A nanobody against an ATPase from Gammaproteobacteria

The target ATPase sequence, possibly a single domain of the protein: MNNVMLDIETVGSGSNAAIVSIGAVFFDPLNGKLGDTFYAVINLKSAAYYGEIDAGTVMWWMKQSEEARAVFNDDKAVSLKDALTEFTTFMAKVPEFKNRYVWGNGCTFDNVIVGNAFKKARISQPWPYSGDRDVRTIVDLGRNILGTDPKYTMKREGVAHNALDDAIHQAKYVSEIYSQLKQPFVEVKA

The starting nanobody sequence: QVQLQESGGGLVQAGGSLRLSCAASGSIDSINVMGWYRQAPGKEREFVATISSKGVAYYADSVKGRFTISRDNAKNTVYLQMNSLKPEDTAVYYCAVILLDLTDVGELIVYWGQGTQVTVSS

Folding the sequences together gives this model.
């Protein structure tokens, strides 16, 4: 099992956005099995030291539920460096660096922002550039080739805007699209 | 440049115990992750356990509750205590060290040991 679904929550919107939580889950898109999970909350002082805060994003958080905003008062929050170190330990469950795949929704957001956080913290990114995978591309294949959209039809579990719960939901609907893509093509008679 | 020396492998009966050690030498002066991996004949190398410099450990499901990883940061040594051993634990066990520091080449640096044989007889 060498695919990781990554989801982050930020207080910024650009590529150097300050990260306040990281959620991840191992999964196998070919059989739909979920594996180990990762969840870290980053204290806002540490997040703001390494990343950028955006006023529009802060205003958006002010409109969210008390449950969603609880991440900002989590007593178990850690520094960005500690969160990235533990994420590297989590990724090391895949022995070969070149076989590590990290999925983002899209990877130009999750993967880029986390990659920039690794650079700012001066820690090597634990997956190769060739390992970036994009949820949006698979969803588009499901819609355009299969006529299916489990992103919206599949029952969501857990808390909306929780990074781990969102990562789990994304892993499930990506795997559903993969499962339908694996089925034999229906023979069409002329 | 890092060199890894594994020890503690051998032949043991099912239900027995072994303790593996891996001493790292060379340029290890920053945050790192140490771990154990194994490879059975005809299979791919698989994860067993990892531990960060702060002592946070992860285990493969197949070894949870039976194996314990620990480390001595002063000696740059990682240990694997293997209890309740089963024939399916038979493999070459590899130590690894992952250096976390960002390098000029930007690639993650991983050092591997030469491996130590663990054989569990029924």
């Amino acid at each position: 099992m060498n695919n990781v679904m990554l989801d982050i929550e930020t207080v910024g919107s650009g590529s150097n956005a300050a990260i306040v939580s990281i959620g991840a889950v191992f999964f196998d898109p070919l059989n739909g099995k979920l594996g180990d999970t990762f969840y870290a909350v980053i204290n806002l002082k540490s997040a703001a030291y390494y990343g950028e805060i955006d006023a529009g994003t802060v205003m958006w958080w002010m409109k969210q539920s008390e449950e969603a905003r609880a991440v900002f008062n989590d007593d178990k929050a850690v520094s960005l460096k500690d969160a990235l170190t533990e994420f590297t330990t989590f990724m090391a469950k895949v022995p070969e660096f070149k076989n590590r795949y990290v999925w983002g929704n899209g990877c130009t957001f999750d993967n880029v922002i986390v990659g920039n956080a690794f650079k700012k913290a001066r820690i090597s990114q634990p997956w190769p550039y060739s390992g970036d995978r994009d949820v949006r591309t698979i969803v588009d294949l499901g819609r355009n080739i299969l006529g299916t959209d489990p992103k919206y039809t599949m029952k969501r579990e857990g808390v909306a805007h929780n990074a781990l719960d969102d990562a789990i939901h994304q892993a499930k609907y990506v795997s559903e699209i993969y499962s339908q893509l694996k089925q034999p093509f229906v023979e069409v008679k002329a | 440049q890092v060199q890894l020396q594994e020890s503690g492998g051998g032949l043991v009966q099912a239900g027995g115990s072994l303790r593996l050690s891996c001493a790292a030498s060379g340029s290890i002066d920053s945050i790192n992750v140490m771990g154990w991996y194994r490879q059975a004949p005809g299979k791919e190398r698989e994860f067993v356990a990892t531990i960060s410099s702060k002592g946070v450990a992860y285990y493969a499901d197949s070894v949870k509750g039976r194996f314990t990883i620990s480390r001595d940061n002063a000696k740059n040594t990682v240990y694997l205590q293997m209890n309740s051993l089963k024939p399916e634990d038979t493999a070459v066990y590899y130590c690894a060290v992952i250096l976390l520091d960002l390098t000029d080449v930007g690639e993650l640096i991983v050092y591997w040991g030469q491996g130590t044989q663990v054989t569990v007889s029924s």

The site centered on a helical stretch of the target, from Asp82 to Lys93, flanked by loops carrying Pro95, Phe97, Arg100 and Arg122 to Pro126, and by a strand carrying Asp36 to Phe38. The nanobody's CDR1 and CDR2 met the helix, its CDR3 reached across the helix and loops, and several framework residues added contacts. Numbering runs sequentially along each chain and follows no antibody scheme.

All structures and outcomes here were computed, and none was measured. Each variant was made from, and compared with, the best design so far, called the parent sequence.

The first variant changed the nanobody's Tyr58 to Phe in CDR2 and Leu100 to Pro in CDR3. It badly underperformed in silico, and no reliable complex could be modelled. Tyr58 had rested on target Thr89, while Leu100 had lain against target Thr85 and Thr88 and shared a backbone hydrogen bond with Ser124. Proline lacks an amide hydrogen and restricts the backbone, which may have disrupted that pairing.

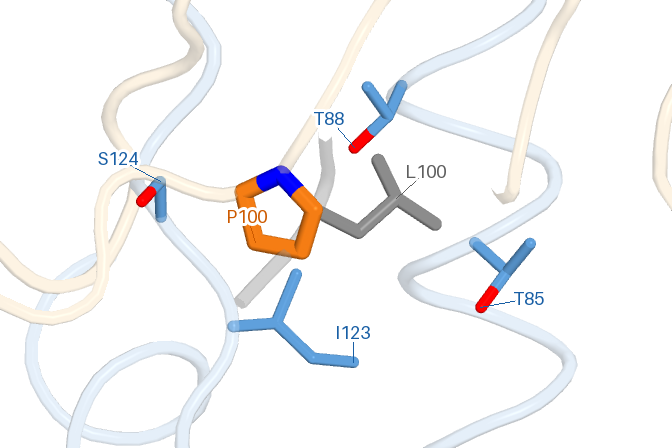
Leu100 to Pro is overlaid on the parent's pose near target Thr85, Thr88 and Ser124, with the old side chain gray, the new one orange and target residues blue. Dashes in these pictures mark polar contacts in a single prediction; the text goes by what most predictions agree on, which may be fewer bonds.

Swapping Tyr58 to Glu and CDR3 Leu108 to Gln gave a variant that came out ahead in the prediction. Glu58 traded contact with target Thr89 for a salt bridge to Lys93. Gln108 still lay against target Phe97, and its amide added a hydrogen bond to Arg100 that leucine's side chain could not make. Either polar contact could have outweighed the loss of packing between nanobody Val56 and target Glu86. Both swaps entered the parent sequence.

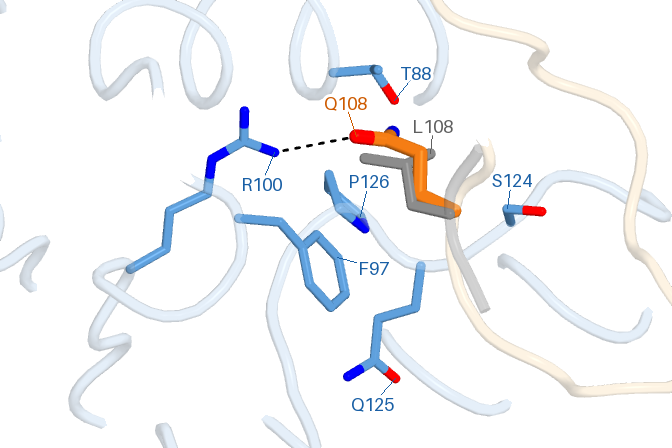
Leu108 to Gln is shown with target Phe97, Arg100 and Pro126.

Glu58 to Phe was then combined with three CDR3 swaps: Leu102 to Pro, Asp104 to Glu and Glu107 to Asp. This variant outperformed the parent in silico, and all four were carried forward. Phe58 gave up the salt bridge but spread its ring over target Thr89, Phe90 and Lys93, and nanobody Thr50 and Ser52 gained hydrogen bonds to the helix. Pro102 stayed against target Arg122, though without leucine's backbone bond or its contact with Ile123. Positions 104 and 107 made little or no contact. Broader helix packing or a stiffer CDR3 may have helped.

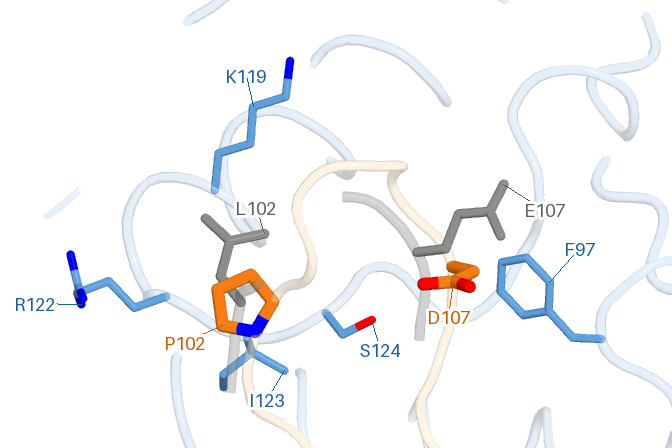
Leu102 to Pro and Glu107 to Asp are shown with target Phe97, Arg122, Ile123 and Ser124.

A variant with Tyr59 to His in CDR2, Leu100 to Ile, Asp101 to Arg and Gln108 to Leu came out far behind in the prediction. His59 lost a faint contact with the target. Ile100 kept the backbone bond to target Ser124 but shifted from Thr88 toward Ile123, and Arg101 added a backbone bond to Ser124. Leu108 packed more widely, on target Phe97, Ser124 and Pro126, yet could not hydrogen-bond to Arg100. That loss may have mattered, as may the broken salt bridge between nanobody Lys64 and target Asp36.

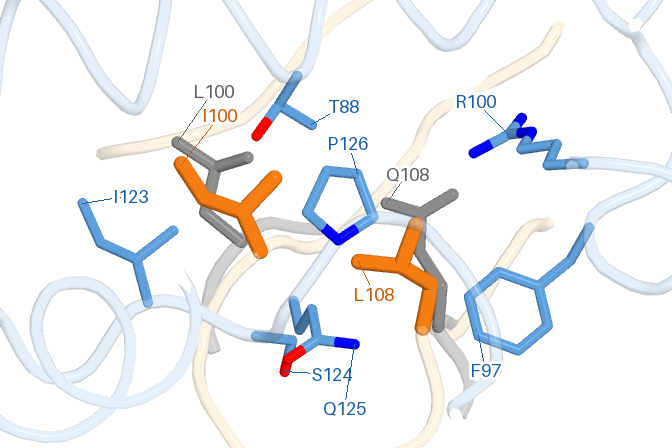
Leu100 to Ile and Gln108 to Leu are shown with target Thr88, Phe97, Arg100 and Ser124.

With Tyr59 to Phe and Leu100 to Phe, the design underperformed heavily in silico and had no dependable placement. Tyr59 had only grazed target Asp36 and Lys93, so the likelier cause was at position 100, where a rigid ring may have been too bulky beside the target's Thr85 and Thr88.

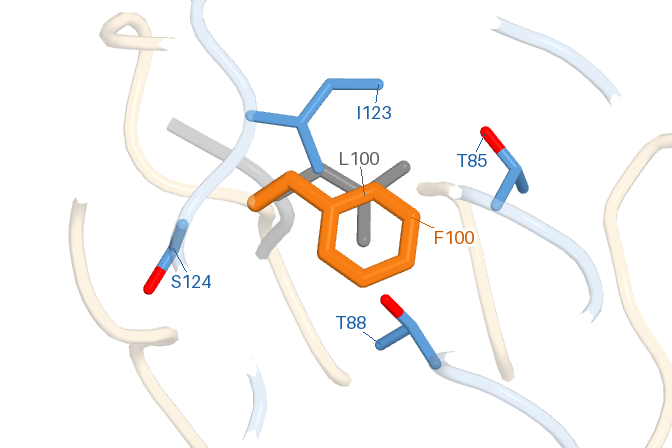
Leu100 to Phe is overlaid on the parent's pose beside target Thr85, Thr88, Ile123 and Ser124.

Leu100 to Ser, paired with Gly106 to Met in CDR3, also fell far behind in the prediction, leaving the binding mode uncertain. Serine offered little nonpolar surface to the methyl groups of target Thr85 and Thr88. Gly106 had merely brushed target Phe97, but replacing a glycine can strain a loop, so either swap could have been responsible.

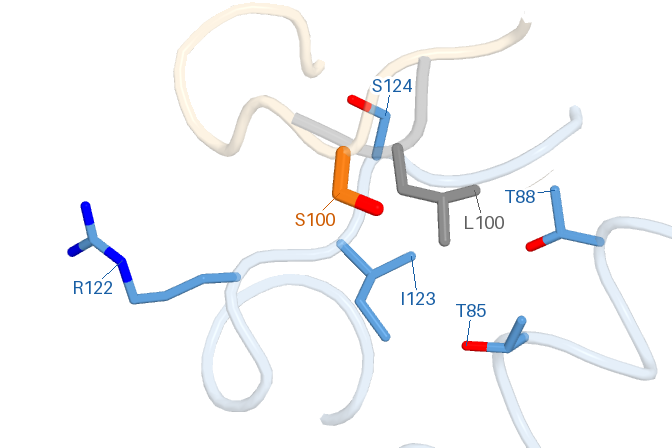
Leu100 to Ser is shown with target Thr85, Thr88, Ile123 and Ser124.

Changing Pro102 to Ser and Gln108 to Asp produced a variant that greatly underperformed in silico, without a trustworthy docked structure. Serine removed the ring that had rested on target Arg122. Aspartate might have seemed a natural partner for target Arg100, but it is shorter than glutamine and may have placed its charge against Phe97 instead.

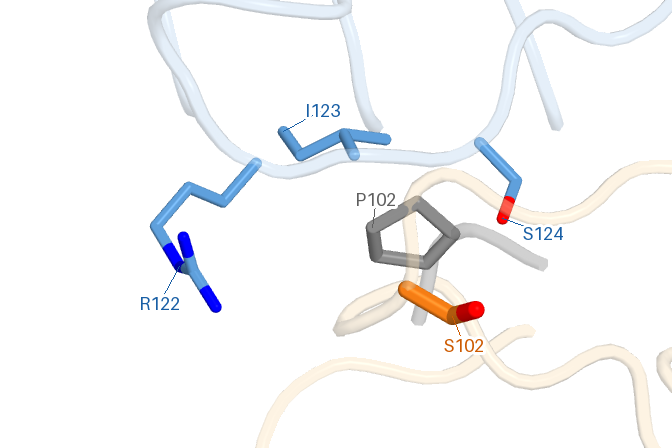
Pro102 to Ser is shown with target Arg122, Ile123 and Ser124.

The CDR2 swaps Lys54 to Tyr and Tyr59 to Glu came out behind in the prediction. Tyr54 hydrogen-bonded to target Asp82 and packed on Asp82 and Thr85, but lysine's salt bridge to Asp82 was gone. Glu59 brought a negative charge within grazing distance of target Asp36. Both swaps plausibly worsened the charge match with these acidic residues.

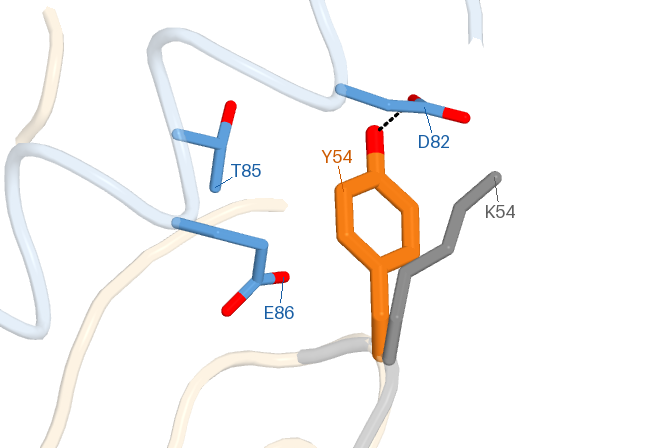
Lys54 to Tyr is shown with target Asp82, Thr85 and Glu86.

Phe58 to Ile, together with Asp101 to Thr, underperformed the parent in silico. Ile58 reached target Thr89 and Lys93 but no longer Phe90, and the helix hydrogen bonds from nanobody Thr50 and Ser52 disappeared. Thr101 remained peripheral. Isoleucine may have fitted the helix less well than the ring, and new packing on target Pro95 and Phe97 did not compensate.

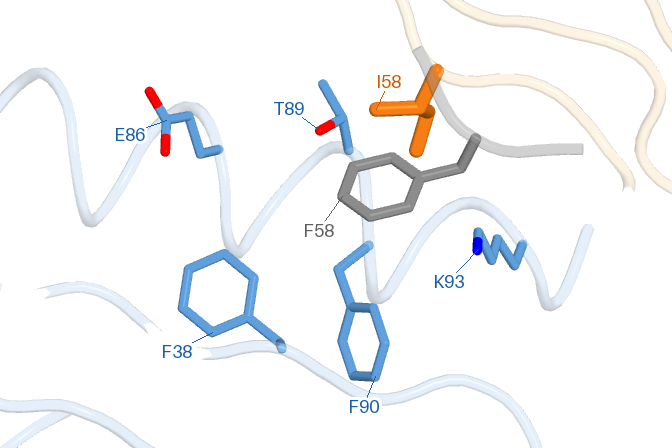
Phe58 to Ile is shown with target Thr89, Phe90 and Lys93.

Another variant carried Val33 to Leu in CDR1, Ile51 to Leu in CDR2, Phe58 to Leu and Gly106 to Asp. It came out far behind in the prediction, with no credible complex. Nanobody Val33, Ile51 and Phe58 had all lain on or near target Thr89, so reshaping them together may have spoiled the fit. Losing the flexible Gly106 was another possible cause.

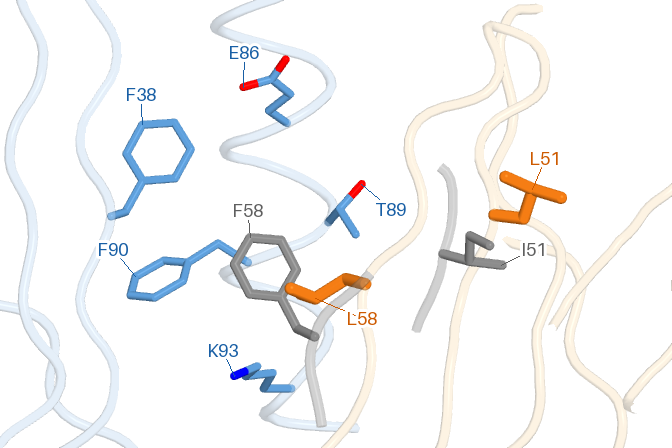
Phe58 to Leu and Ile51 to Leu are shown with target Thr89, Phe90 and Lys93.

When Phe58 to Leu was paired with Val33 to Pro, the variant ran about level with the parent in silico and was not kept. Pro33 sat on target Thr89 as valine had. Leu58 held target Thr89 and Lys93 but missed Phe90, and the nanobody's Thr50 and Ser52 hydrogen bonds were lost, while CDR3 gained packing on target Phe97 and Pro126. The ring was therefore dispensable in this setting. These contacts resembled those of the Ile58 variant and did not explain the different outcome.

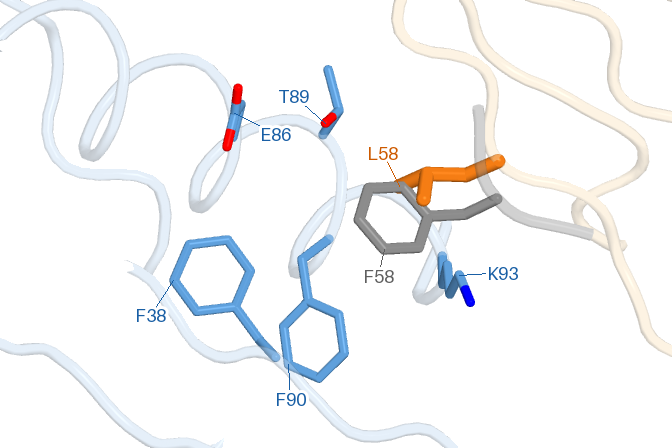
Phe58 to Leu is shown with target Phe38, Thr89, Phe90 and Lys93.

Three CDR3 swaps, Asp101 to Asn, Pro102 to Asp and Gly106 to Ser, left the design far behind in the prediction. Asn101 gained a backbone bond to target Ser124, Asp102 lay against Arg122 and bonded to its backbone, and Ser106 grazed Phe97 as glycine had. Nanobody Lys54 lost its packing on target Asp82, but the contacts hardly explained so large a drop. Removing both proline and glycine may have changed the loop's preferred shape.

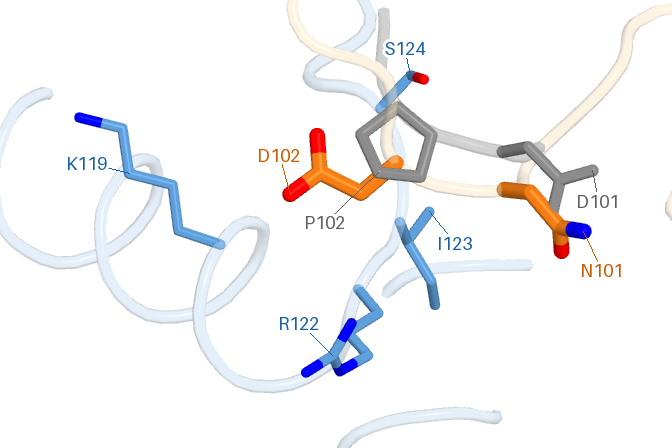
Pro102 to Asp and Asp101 to Asn are shown with target Arg122, Ile123 and Ser124.

The combination of Val33 to Glu, Thr50 to Ala, Ser52 to Arg and Leu100 to Lys severely underperformed in silico, and its position on the target was unresolved. Charged groups replaced the residues that had packed on target Thr85, Thr88 and Thr89, where burying them would probably be costly. Alanine also lacked the hydroxyl with which Thr50 had bonded to the backbone of target Thr89.

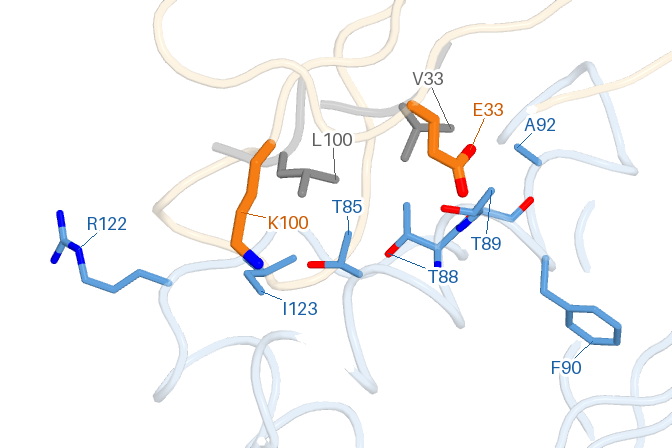
Leu100 to Lys and Val33 to Glu are overlaid on the parent's pose near target Thr85, Thr88 and Thr89.

Thr50 to Ser in CDR2, with Leu99 to Ser and Asp101 to Ile in CDR3, came out ahead in the prediction and became the new parent sequence. Ser50 kept the hydrogen bond to the backbone of target Thr89. It no longer packed on target Ala92, and the framework residue Phe47 took up that contact, perhaps using the room left by the missing methyl group. Ser99 and Ile101 only brushed target Ser124, while Pro102 gained packing there. No swap could be credited alone.

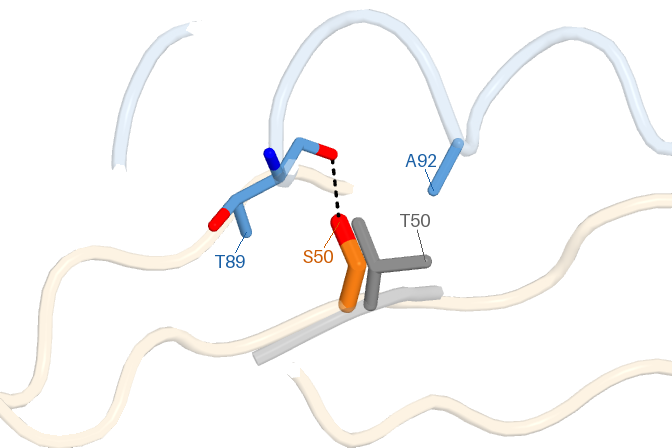
Thr50 to Ser is shown with target Thr89 and Ala92.

A variant with Pro102 to Leu and Gln108 to Lys underperformed this parent by a wide margin in silico. Leu102 extended to target Lys119 and regained the backbone bond with Arg122, but nanobody Asp107 lost its backbone bond to Ser124. Lys108 stayed on target Phe97 without bonding to Arg100, whose positive charge probably repelled it.

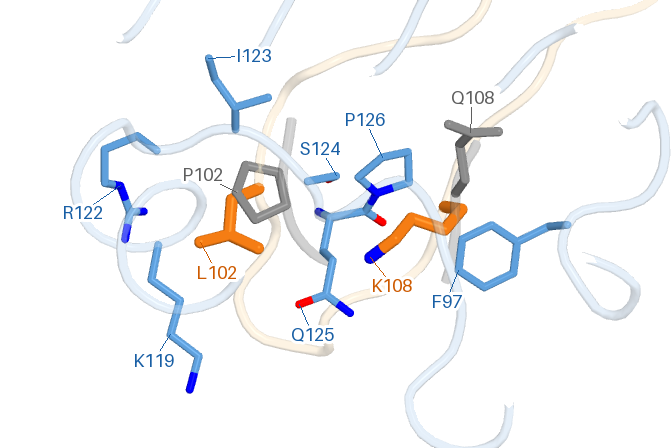
Pro102 to Leu and Gln108 to Lys are shown with target Phe97, Arg100, Arg122 and Ser124.

Leu100 to Val and Asp107 to Asn finished roughly even with the parent in the prediction and were not adopted. Val100 withdrew from target Thr85 and Thr88 but kept its packing on Ile123 and its backbone bond with Ser124. Asn107 also preserved a backbone bond to target Ser124. Contact between position 100 and the threonines was thus not essential here.

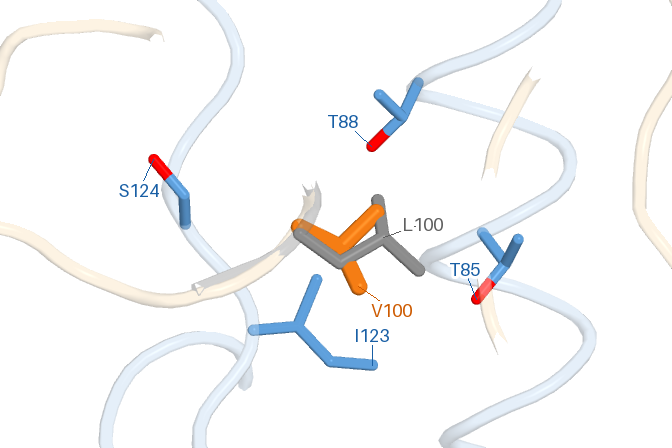
Leu100 to Val is shown with target Thr85, Thr88, Ile123 and Ser124.

The best design overall carried Ser50, Phe58, Ser99, Ile101, Pro102, Glu104, Asp107 and Gln108. It far outperformed the starting nanobody in silico, and its interface was modelled with confidence.

Its sequence: QVQLQESGGGLVQAGGSLRLSCAASGSIDSINVMGWYRQAPGKEREFVASISSKGVAFYADSVKGRFTISRDNAKNTVYLQMNSLKPEDTAVYYCAVISLIPTEVGDQIVYWGQGTQVTVSS

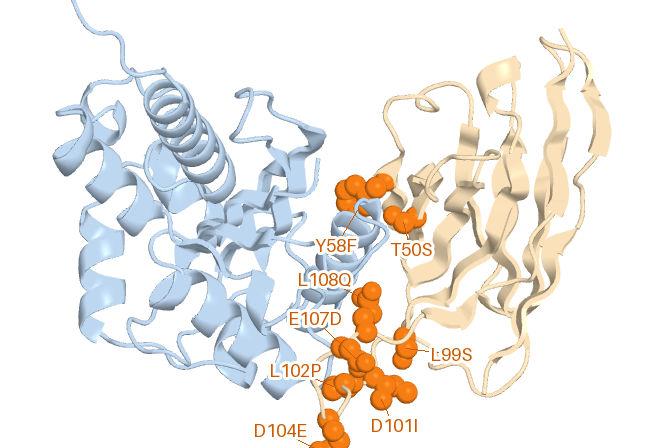
The whole final complex is shown with the target pale blue, the nanobody pale orange and the side chains that differ from the start as orange spheres.

Because swaps always came in groups, the preferences at single positions remain inferences. Against the target helix, the predictions favored a compact nonpolar residue at nanobody position 33, a small hydroxyl-bearing residue at 50 to bond to the Thr89 backbone, and Lys54 opposite Asp82. Phenylalanine at 58 covered target Phe38, Thr89 and Phe90, although leucine was tolerated alongside Pro33. The framework supported this face, with Tyr37 and Phe47 around target Ala92 and Lys64 paired with Asp36.

In CDR3, the predictions favored leucine or valine at 100, packed on target Ile123 and backbone-paired with Ser124, and proline at 102 against Arg122. Glutamine at 108 suited the mixed surface of target Phe97 and Arg100. Every variant that replaced the nanobody's Tyr59, Pro102, Gly106 or Gln108 fell behind, as did those with a ring, a charge, serine or even isoleucine at 100. The predictions therefore favored avoiding those swaps and keeping charges away from the target's threonines, and they did not reliably reward extra packing or backbone bonds.